# Reading a minibinder's interface with UPF0301 protein BA177_03225

The surface in question, on UPF0301 protein BA177_03225, is a patch of strands and loops where hydrophobic side chains lie among charged ones. An 86-residue minibinder covers it, mainly with its third and fourth helices. Nothing here has been assayed: every structure and every effect on binding is a model's prediction.

Target sequence: MEISSALNNQLLIAMPGMADPNFNATVTLICEHNEEGALGIIINRPLNLQLGGLFEQISISSNNQKLIKTPVLHGGPVAQDRGFVLHSAGFKFDSSVTVSADIQLTLSRDILDAIAKGDGPEKNVVALGYAGWEAGQLEAEILANSWLNVAATPEIVFDVPYADRWQVATRLLGIDVSQLSPDAGHA

Starting binder: SEEEEAAEEAQYSEEDREALAELREERAEIEAIADYIEENPGEVSEESRERFRRRAEAFLVPVAQALQRNPSPIFRRLWLFAVRYL

Computed backbone of the complex, before any changes:
């Protein structure tokens, strides 16, 4: 049985038994899901790379000390040399696409220039790479219990500390982390 | 459905219908190039692969512009199509 509704703006919560090192313990925001597949951004895996280092690599200048020390996130295993920016809505950058009423995704350089100047979206997360699913793949993985899903909130995407996002997302579903144990059915 | 998509397209502005026609033509060309690369991996230089990626990237701009005017599933599928070649 296939899932009939799109998972746009859902958080995918990796189940504790997830062995794939690309996704174990991850929370992923699904930015697009349709009959051709899906695209998501992991939001809880900071890299050692900071935004100032990324700006230097692409010749963007910024003297904002808080901004340049912000971690860049690992967004997923595909196209890890490409920047994907999740940000608060209200902007029309060259590549901007709506994820929800509150969240946009942009992958063009113009948003990074704006952020560096202090003209960009108030809230943003810069990631390298993305998570991709082929047609039908995400649906099959949910049916196989690889993921739980819950509607995203801008608070989890932008404000909750990275290390807390997995647990906070599970609490949106109203469940305790212990309920996700592989041994739960044997008690 | 195909009938629901055709009815939706009939409601598009002239600007969106023209954009869609151009995007569908360019999508077909991008797909043909992608198929050639897949079928002939040893014959395609890294420079040619980079040119192809830049063509896919350039495709995203008019798709995003169309989505900003008309957030339809048709344009969202075109967006996802292009991102896969980056």
């Amino acid at each position: 049985m296939e899932i009939s509704s799109a998972l746009n703006n859902q958080l995918l919560i990796a189940m504790p038994g997830m062995a794939d090192p690309n996704f174990n313990a991850t929370v992923t925001l699904i930015c697009e899901h349709n009959e051709e597949g899906a695209l998501g951004i992991i939001i809880n895996r900071p890299l050692n790379l900071q935004l100032g280092g990324l700006f230097e690599q692409i010749s963007i200048s910024s003297n904002n000390q808080k901004l340049i020390k912000t971690p860049v996130l690992h967004g997923g295993p595909v196209a890890q040399d490409r920047g994907f920016v999740l940000h608060s809505a209200g902007f029309k950058f060259d590549s901007s696409v709506t994820v929800s009423a509150d969240i946009q995704l942009t992958l063009s350089r113009d948003i990074l220039d704006a952020i560096a100047k202090g003209d960009g979206p108030e809230k943003n997360v810069v990631a390298l790479g993305y998570a991709g699913w082929e047609a039908g793949q995400l649906e099959a993985e949910i049916l196989a219990n690889s993921w739980l899903n819950v509607a995203a909130t801008p608070e989890i995407v932008f404000d909750v500390p990275y290390a807390d996002r997995w647990q906070v997302a599970t609490r949106l579903l109203g469940i305790d982390v212990s309920q996700l144990s592989p041994d739960a059915g044997h008690a | 459905s195909e009938e629901e998509e055709a009815a939706e397209e009939a409601q598009y502005s002239e600007e969106d219908r023209e954009a869609l026609a151009e995007l569908r033509e360019e999508r077909a060309e991008i797909e043909a190039i992608a198929d050639y690369i897949e079928e002939n991996p040893g014959e395609v230089s890294e420079e040619s692969r980079e040119r192809f990626r830049r063509r896919a990237e350039a495709f995203l701009v008019p798709v995003a512009q169309a989505l900003q005017r008309n957030p339809s599933p048709i344009f969202r599928r075109l967006w996802l199509f292009a991102v896969r070649y980056l």

All mutations are in the binder. Each mutant is built on and compared with the reference, the best design so far, which at first is the starting binder.

## 1. Positions 81 and 84

Problem: With glutamate in place of Phe81 and isoleucine in place of Arg84, is the mutant predicted to gain or lose affinity?

Solution: It loses a great deal of predicted affinity, and the reference stands. No reliable pose emerges, so we reason from the old contacts. Phe81 grazes target Glu36, which a glutamate would probably repel. Arg84 hydrogen-bonds to the backbone of that same residue, which isoleucine's side chain cannot do. Either mutation could be responsible.

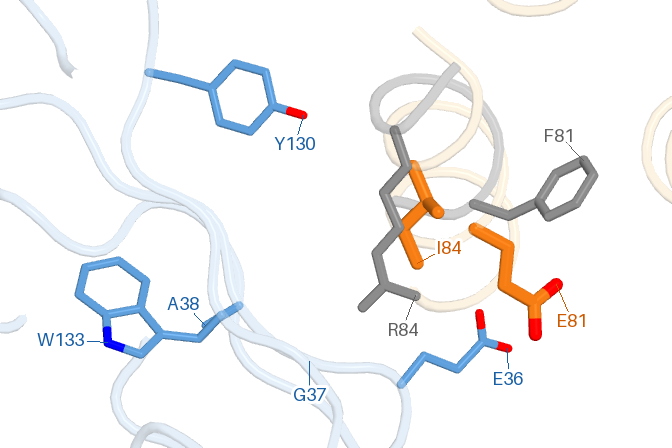
Isoleucine in place of Arg84 and glutamate in place of Phe81, overlaid on the reference pose near target Glu36, Tyr130 and Trp133, with old side chains gray, new ones orange and target residues blue. Each close-up shows one of several predicted models, with close polar atoms joined by dashes; the text goes by what most predictions agree on, which may be fewer bonds.

## 2. Positions 61 and 84

Problem: Is modelled binding tighter or looser with threonine in place of Val61 and lysine in place of Arg84?

Solution: Tighter, and this mutant becomes the reference. Thr61, like the valine, only brushes target Asp94. Lys84 trades the backbone hydrogen bond to target Glu36 for a salt bridge with target Glu134, and binder Val83 gains contact with target Leu107. The new charge pair is a plausible cause, though it is not tested alone.

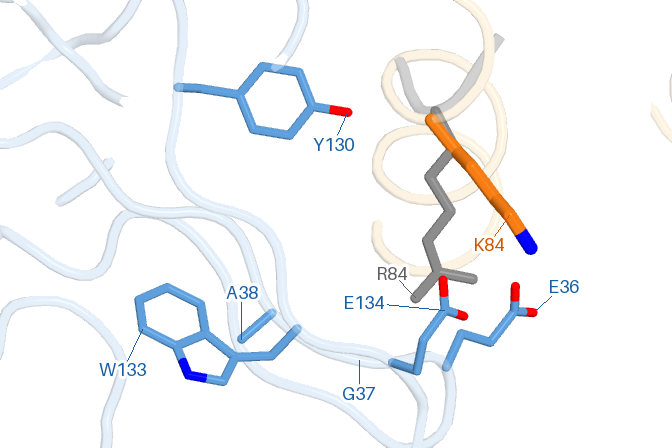
Lysine in place of Arg84, with target Glu36, Trp133 and Glu134.

## 3. Positions 65 and 81

Problem: In what direction, if any, do lysine in place of Gln65 and glutamine in place of Phe81 move predicted binding?

Solution: Upward, so both are carried forward. Gln65 has no lasting target contact, whereas Lys65 rests against target Asp94. Gln81 lies against target Glu36 and hydrogen-bonds to it, as a neutral amide can and a phenyl ring cannot. Binder Lys84 also picks up that residue's backbone. These gains apparently outweigh the loss of binder Arg27's salt bridge to target Glu36 and binder Arg76's bonds to the target backbone.

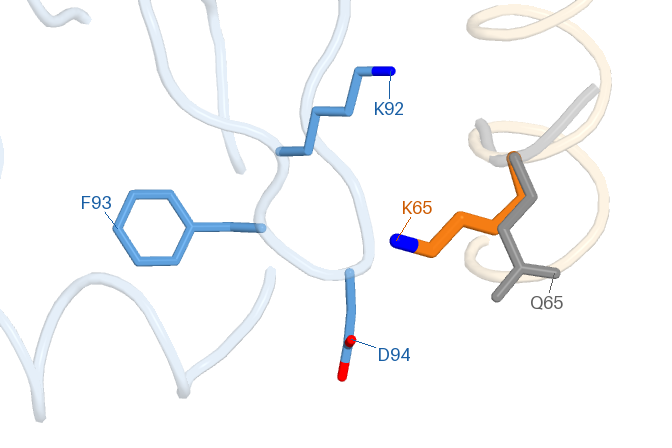
Lysine in place of Gln65, with target Lys92, Phe93 and Asp94.

## 4. Positions 57 and 81

Problem: Should we expect a downgrade from lysine in place of Glu57 and glutamate in place of Gln81?

Solution: Yes, a severe predicted downgrade, with no trustworthy pose. In the reference, Glu57 forms a salt bridge with target Arg82, and Gln81 bonds to target Glu36. Each mutation would set like charges together, so repulsion is the likely explanation.

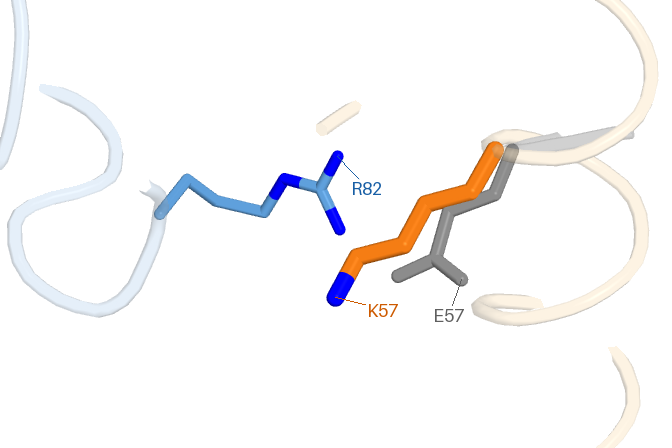
Lysine in place of Glu57, overlaid on the reference pose beside target Arg82.

## 5. Positions 38 and 62

Problem: What is the computed effect on binding of arginine in place of Glu38 and alanine in place of Pro62?

Solution: Positive, and we have a new reference. Neither position touches the target consistently, before or after, although binder Arg76 regains a hydrogen bond to the backbone of target Thr98. The contacts explain little. Removing a proline may steady the third helix, but that is conjecture.

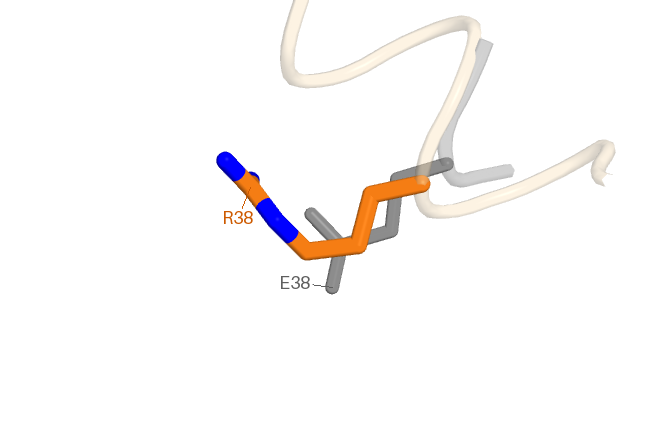
Arginine in place of Glu38, with no target residue near enough to draw.

## 6. Positions 57 and 66

Problem: With aspartate in place of Glu57 and valine in place of Ala66, would the binder be expected to lose grip?

Solution: No, its predicted grip stays about the same, so we keep the reference. The shorter Asp57 stops packing against target Arg82 but preserves the salt bridge, suggesting that charge matters more than length here. Binder Arg53 no longer sits close to that like-charged arginine. Position 66 stays off the interface.

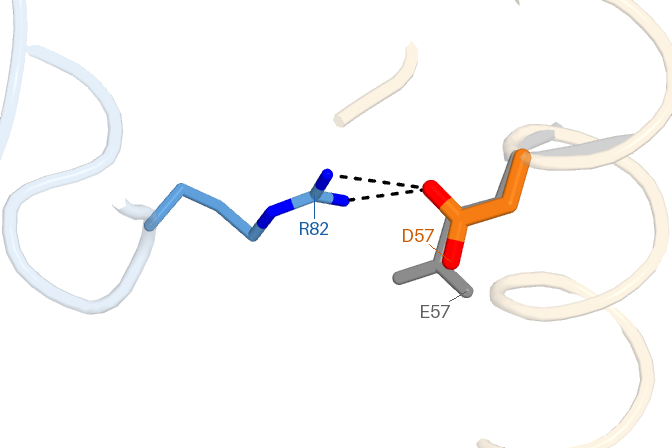
Aspartate in place of Glu57, with target Arg82.

## 7. Positions 11 and 82

Problem: Does predicted affinity rise or fall with threonine in place of Gln11 and glycine in place of Ala82?

Solution: Neither; it is roughly conserved, and the reference stays. Both binder positions lack steady target contacts, before and after. Binder Leu60 and Leu67 lose touch with target Leu107 and Val97, respectively, and binder Arg53 leaves target Arg82, with little net effect.

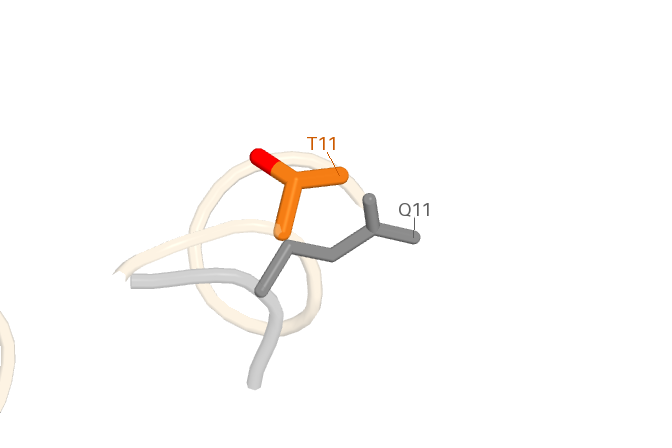
Threonine in place of Gln11, with no target residue in drawing range.

## 8. Positions 11 and 57

Problem: Tighter or looser in the model, when threonine in place of Gln11 is paired with aspartate in place of Glu57?

Solution: Neither, really, and the reference is retained. Thr11 again makes no regular contact, while Asp57 keeps the salt bridge to target Arg82 without glutamate's packing.

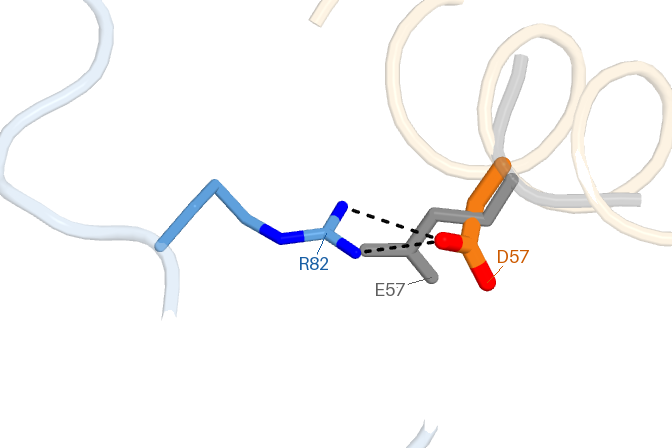
Aspartate in place of Glu57, beside target Arg82.

## 9. Positions 57 and 76

Problem: Which way, if any, does computed binding move with lysine in place of Glu57 and aspartate in place of Arg76?

Solution: Sharply downward, and the model cannot settle on a pose. In the reference, Arg76 lies against target Glu32, forms a salt bridge with it and bonds to the backbone of target Thr98. Aspartate would presumably repel Glu32, just as Lys57 would repel target Arg82. We cannot divide the blame between the two reversals.

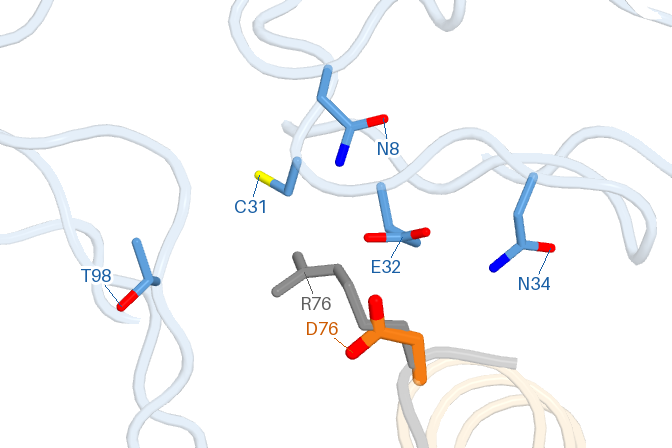
Aspartate in place of Arg76, overlaid on the reference pose near target Cys31, Glu32 and Thr98.

## 10. Positions 48 and 57

Problem: Is the mutant with glycine in place of Ser48 and aspartate in place of Glu57 a predicted downgrade?

Solution: No, essentially a lateral move, and it is not adopted. Neither serine nor glycine at 48 engages the target, and Asp57 once more maintains the charge pair with target Arg82.

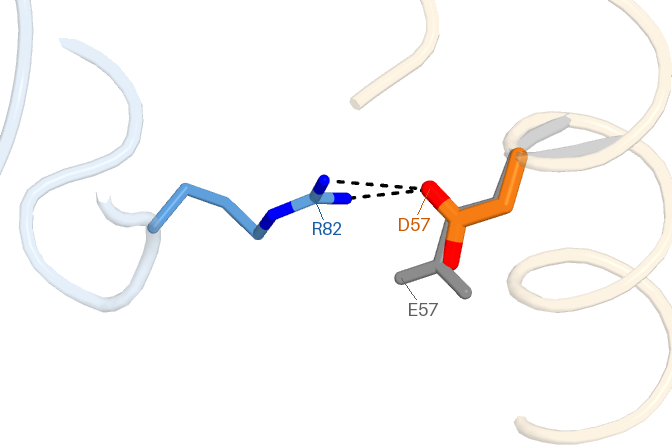
Aspartate in place of Glu57, next to target Arg82.

## 11. Positions 68 and 80

Problem: What is the predicted effect on binding of lysine in place of Gln68 and glutamine in place of Leu80?

Solution: Strongly negative, so the reference stands. Leu80 nestles against target Glu32 and the stretch from Glu36 to Leu39. Gln80 hydrogen-bonds to target Asn34 and the Gly37 backbone but gives up most of that packing. Lys68 keeps glutamine's bond to the backbone of target Phe93, loses the one to Ser96 and leans on target Lys92, a like charge. Binder Lys65 also loses the salt bridge it makes with target Asp94 in the reference. The new hydrogen bonds seem poor compensation.

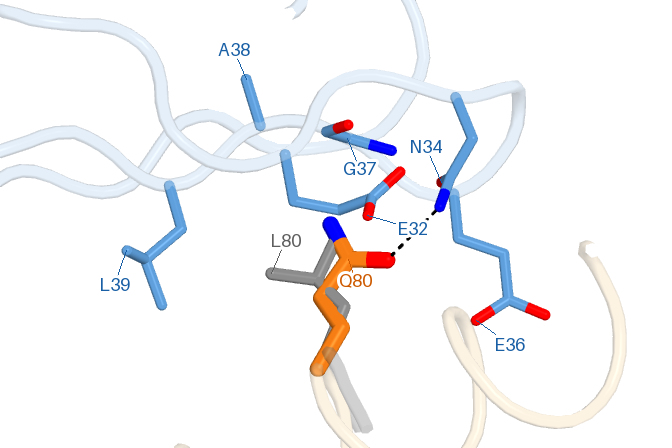
Glutamine in place of Leu80, with target Glu32, Asn34, Gly37 and Leu39.

## 12. Positions 53 and 65

Problem: Would glutamate in place of Arg53 and arginine in place of Lys65 loosen the modelled grip?

Solution: No, it stays much the same, as does our reference. Arg65 preserves the salt bridge to target Asp94. Arg53 sits near the like-charged target Arg82, but Glu53 only skims that residue, which may be why reversing the charge brings no evident benefit.

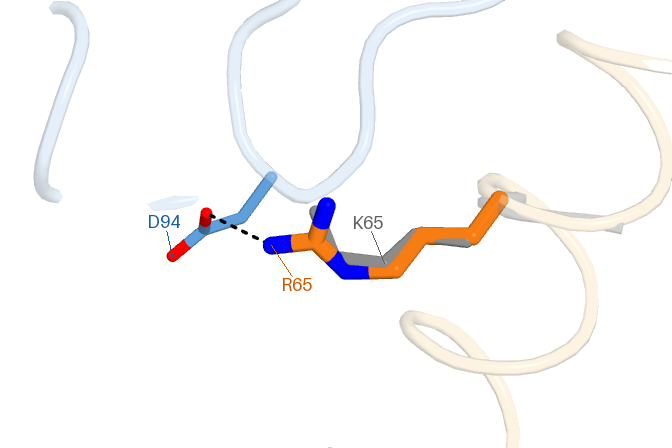
Arginine in place of Lys65, with target Asp94.

## 13. Positions 64 and 84

Problem: Is affinity predicted to be gained or lost with lysine in place of Ala64 and arginine in place of Lys84?

Solution: Lost, by a wide margin. Arg84 bonds to the backbone of target Glu36 and Trp133 but forfeits the salt bridge to target Glu134. Lys64 contacts target Ser95, as alanine does, yet its neighbours Leu60, Lys65 and Leu67 lose their hold on the target. Since the starting binder accommodates Arg84, crowding by Lys64 is a reasonable but unproven suspicion.

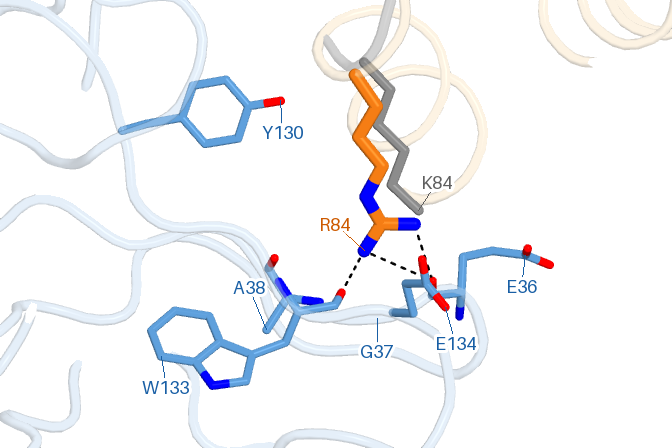
Arginine in place of Lys84, with target Glu36, Trp133 and Glu134.

## 14. Positions 67 and 80

Problem: Should we expect tighter or looser binding with glutamate in place of Leu67 and alanine in place of Leu80?

Solution: Much looser, the model predicts, and no dependable pose is found. Leu67 rests on target Val97, a poor partner for a charged side chain. Alanine is probably too small to fill Leu80's seat against target Gly37, Ala38 and Leu39. Both mutations remove hydrophobic surface.

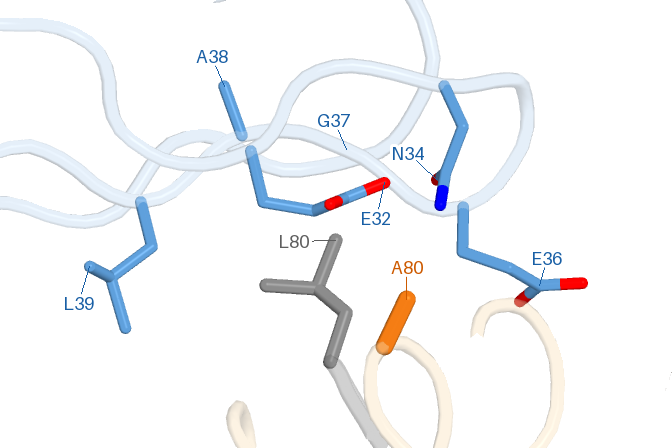
Alanine in place of Leu80, with target Glu32 and Glu36 through Leu39.

## 15. Positions 80 and 83

Problem: In what direction, if any, do isoleucine in place of Leu80 and proline in place of Val83 move predicted binding?

Solution: Steeply downward. Ile80 gains target Asn34 but loses Glu36 and Leu39. Pro83 retains valine's contacts with target Leu39, Phe84 and Tyr130 but misses Leu107. Binder Gln81 stops packing on target Glu36, and binder Lys84 lets go of both Glu36 and Glu134. Proline may distort the fourth helix, and isoleucine's different branching may fit poorly.

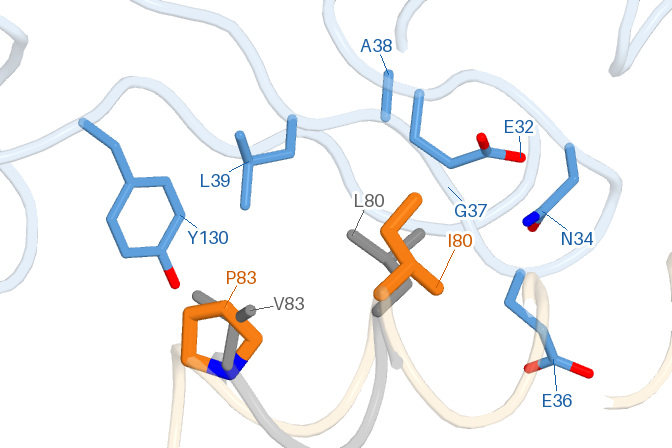
Isoleucine in place of Leu80 and proline in place of Val83, with target Glu32, Asn34, Glu36, Leu39 and Tyr130.

## What the target asks of a binder

The best design is mutant 5, which carries Arg38, Thr61, Ala62, Lys65, Gln81 and Lys84. Its interface is modelled with confidence, and its predicted binding is far better than the starting binder's.

Final binder: SEEEEAAEEAQYSEEDREALAELREERAEIEAIADYIRENPGEVSEESRERFRRRAEAFLTAVAKALQRNPSPIFRRLWLQAVKYL

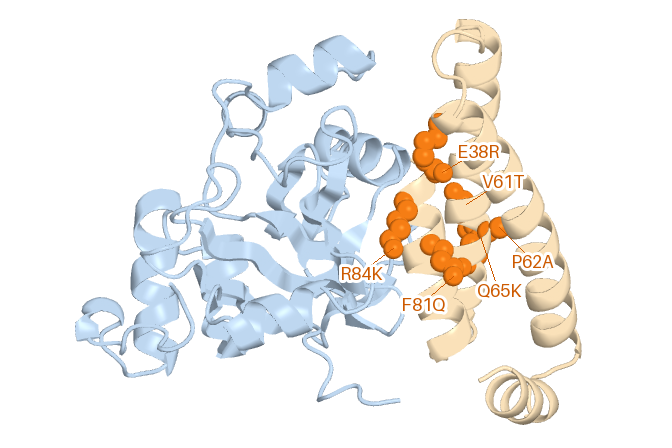
The final complex, with the target pale blue, the binder pale orange and side chains that differ from the start as orange spheres.

The predictions favor a hydrophobic centre, with binder Trp79, Leu80 and Val83 gathered around target Leu39, and Leu60 and Leu67 alongside. Trp79 is never mutated, so its role is inferred from contacts alone. Around this centre they favor complementary charges: either acid at binder position 57 for target Arg82, lysine or arginine at 65 for target Asp94, arginine at 76 for target Glu32, and lysine at 84 for target Glu134. Glutamine suits 68, facing the target backbone, and 81, facing target Glu36, while 64 is best left small.

The predictions disfavor lysine at 57, acids at 67, 76 or 81, proline at 83, and every tested replacement of Leu80. Because the mutations come in pairs, each warning rests on chemistry and shared outcomes rather than on an isolated change.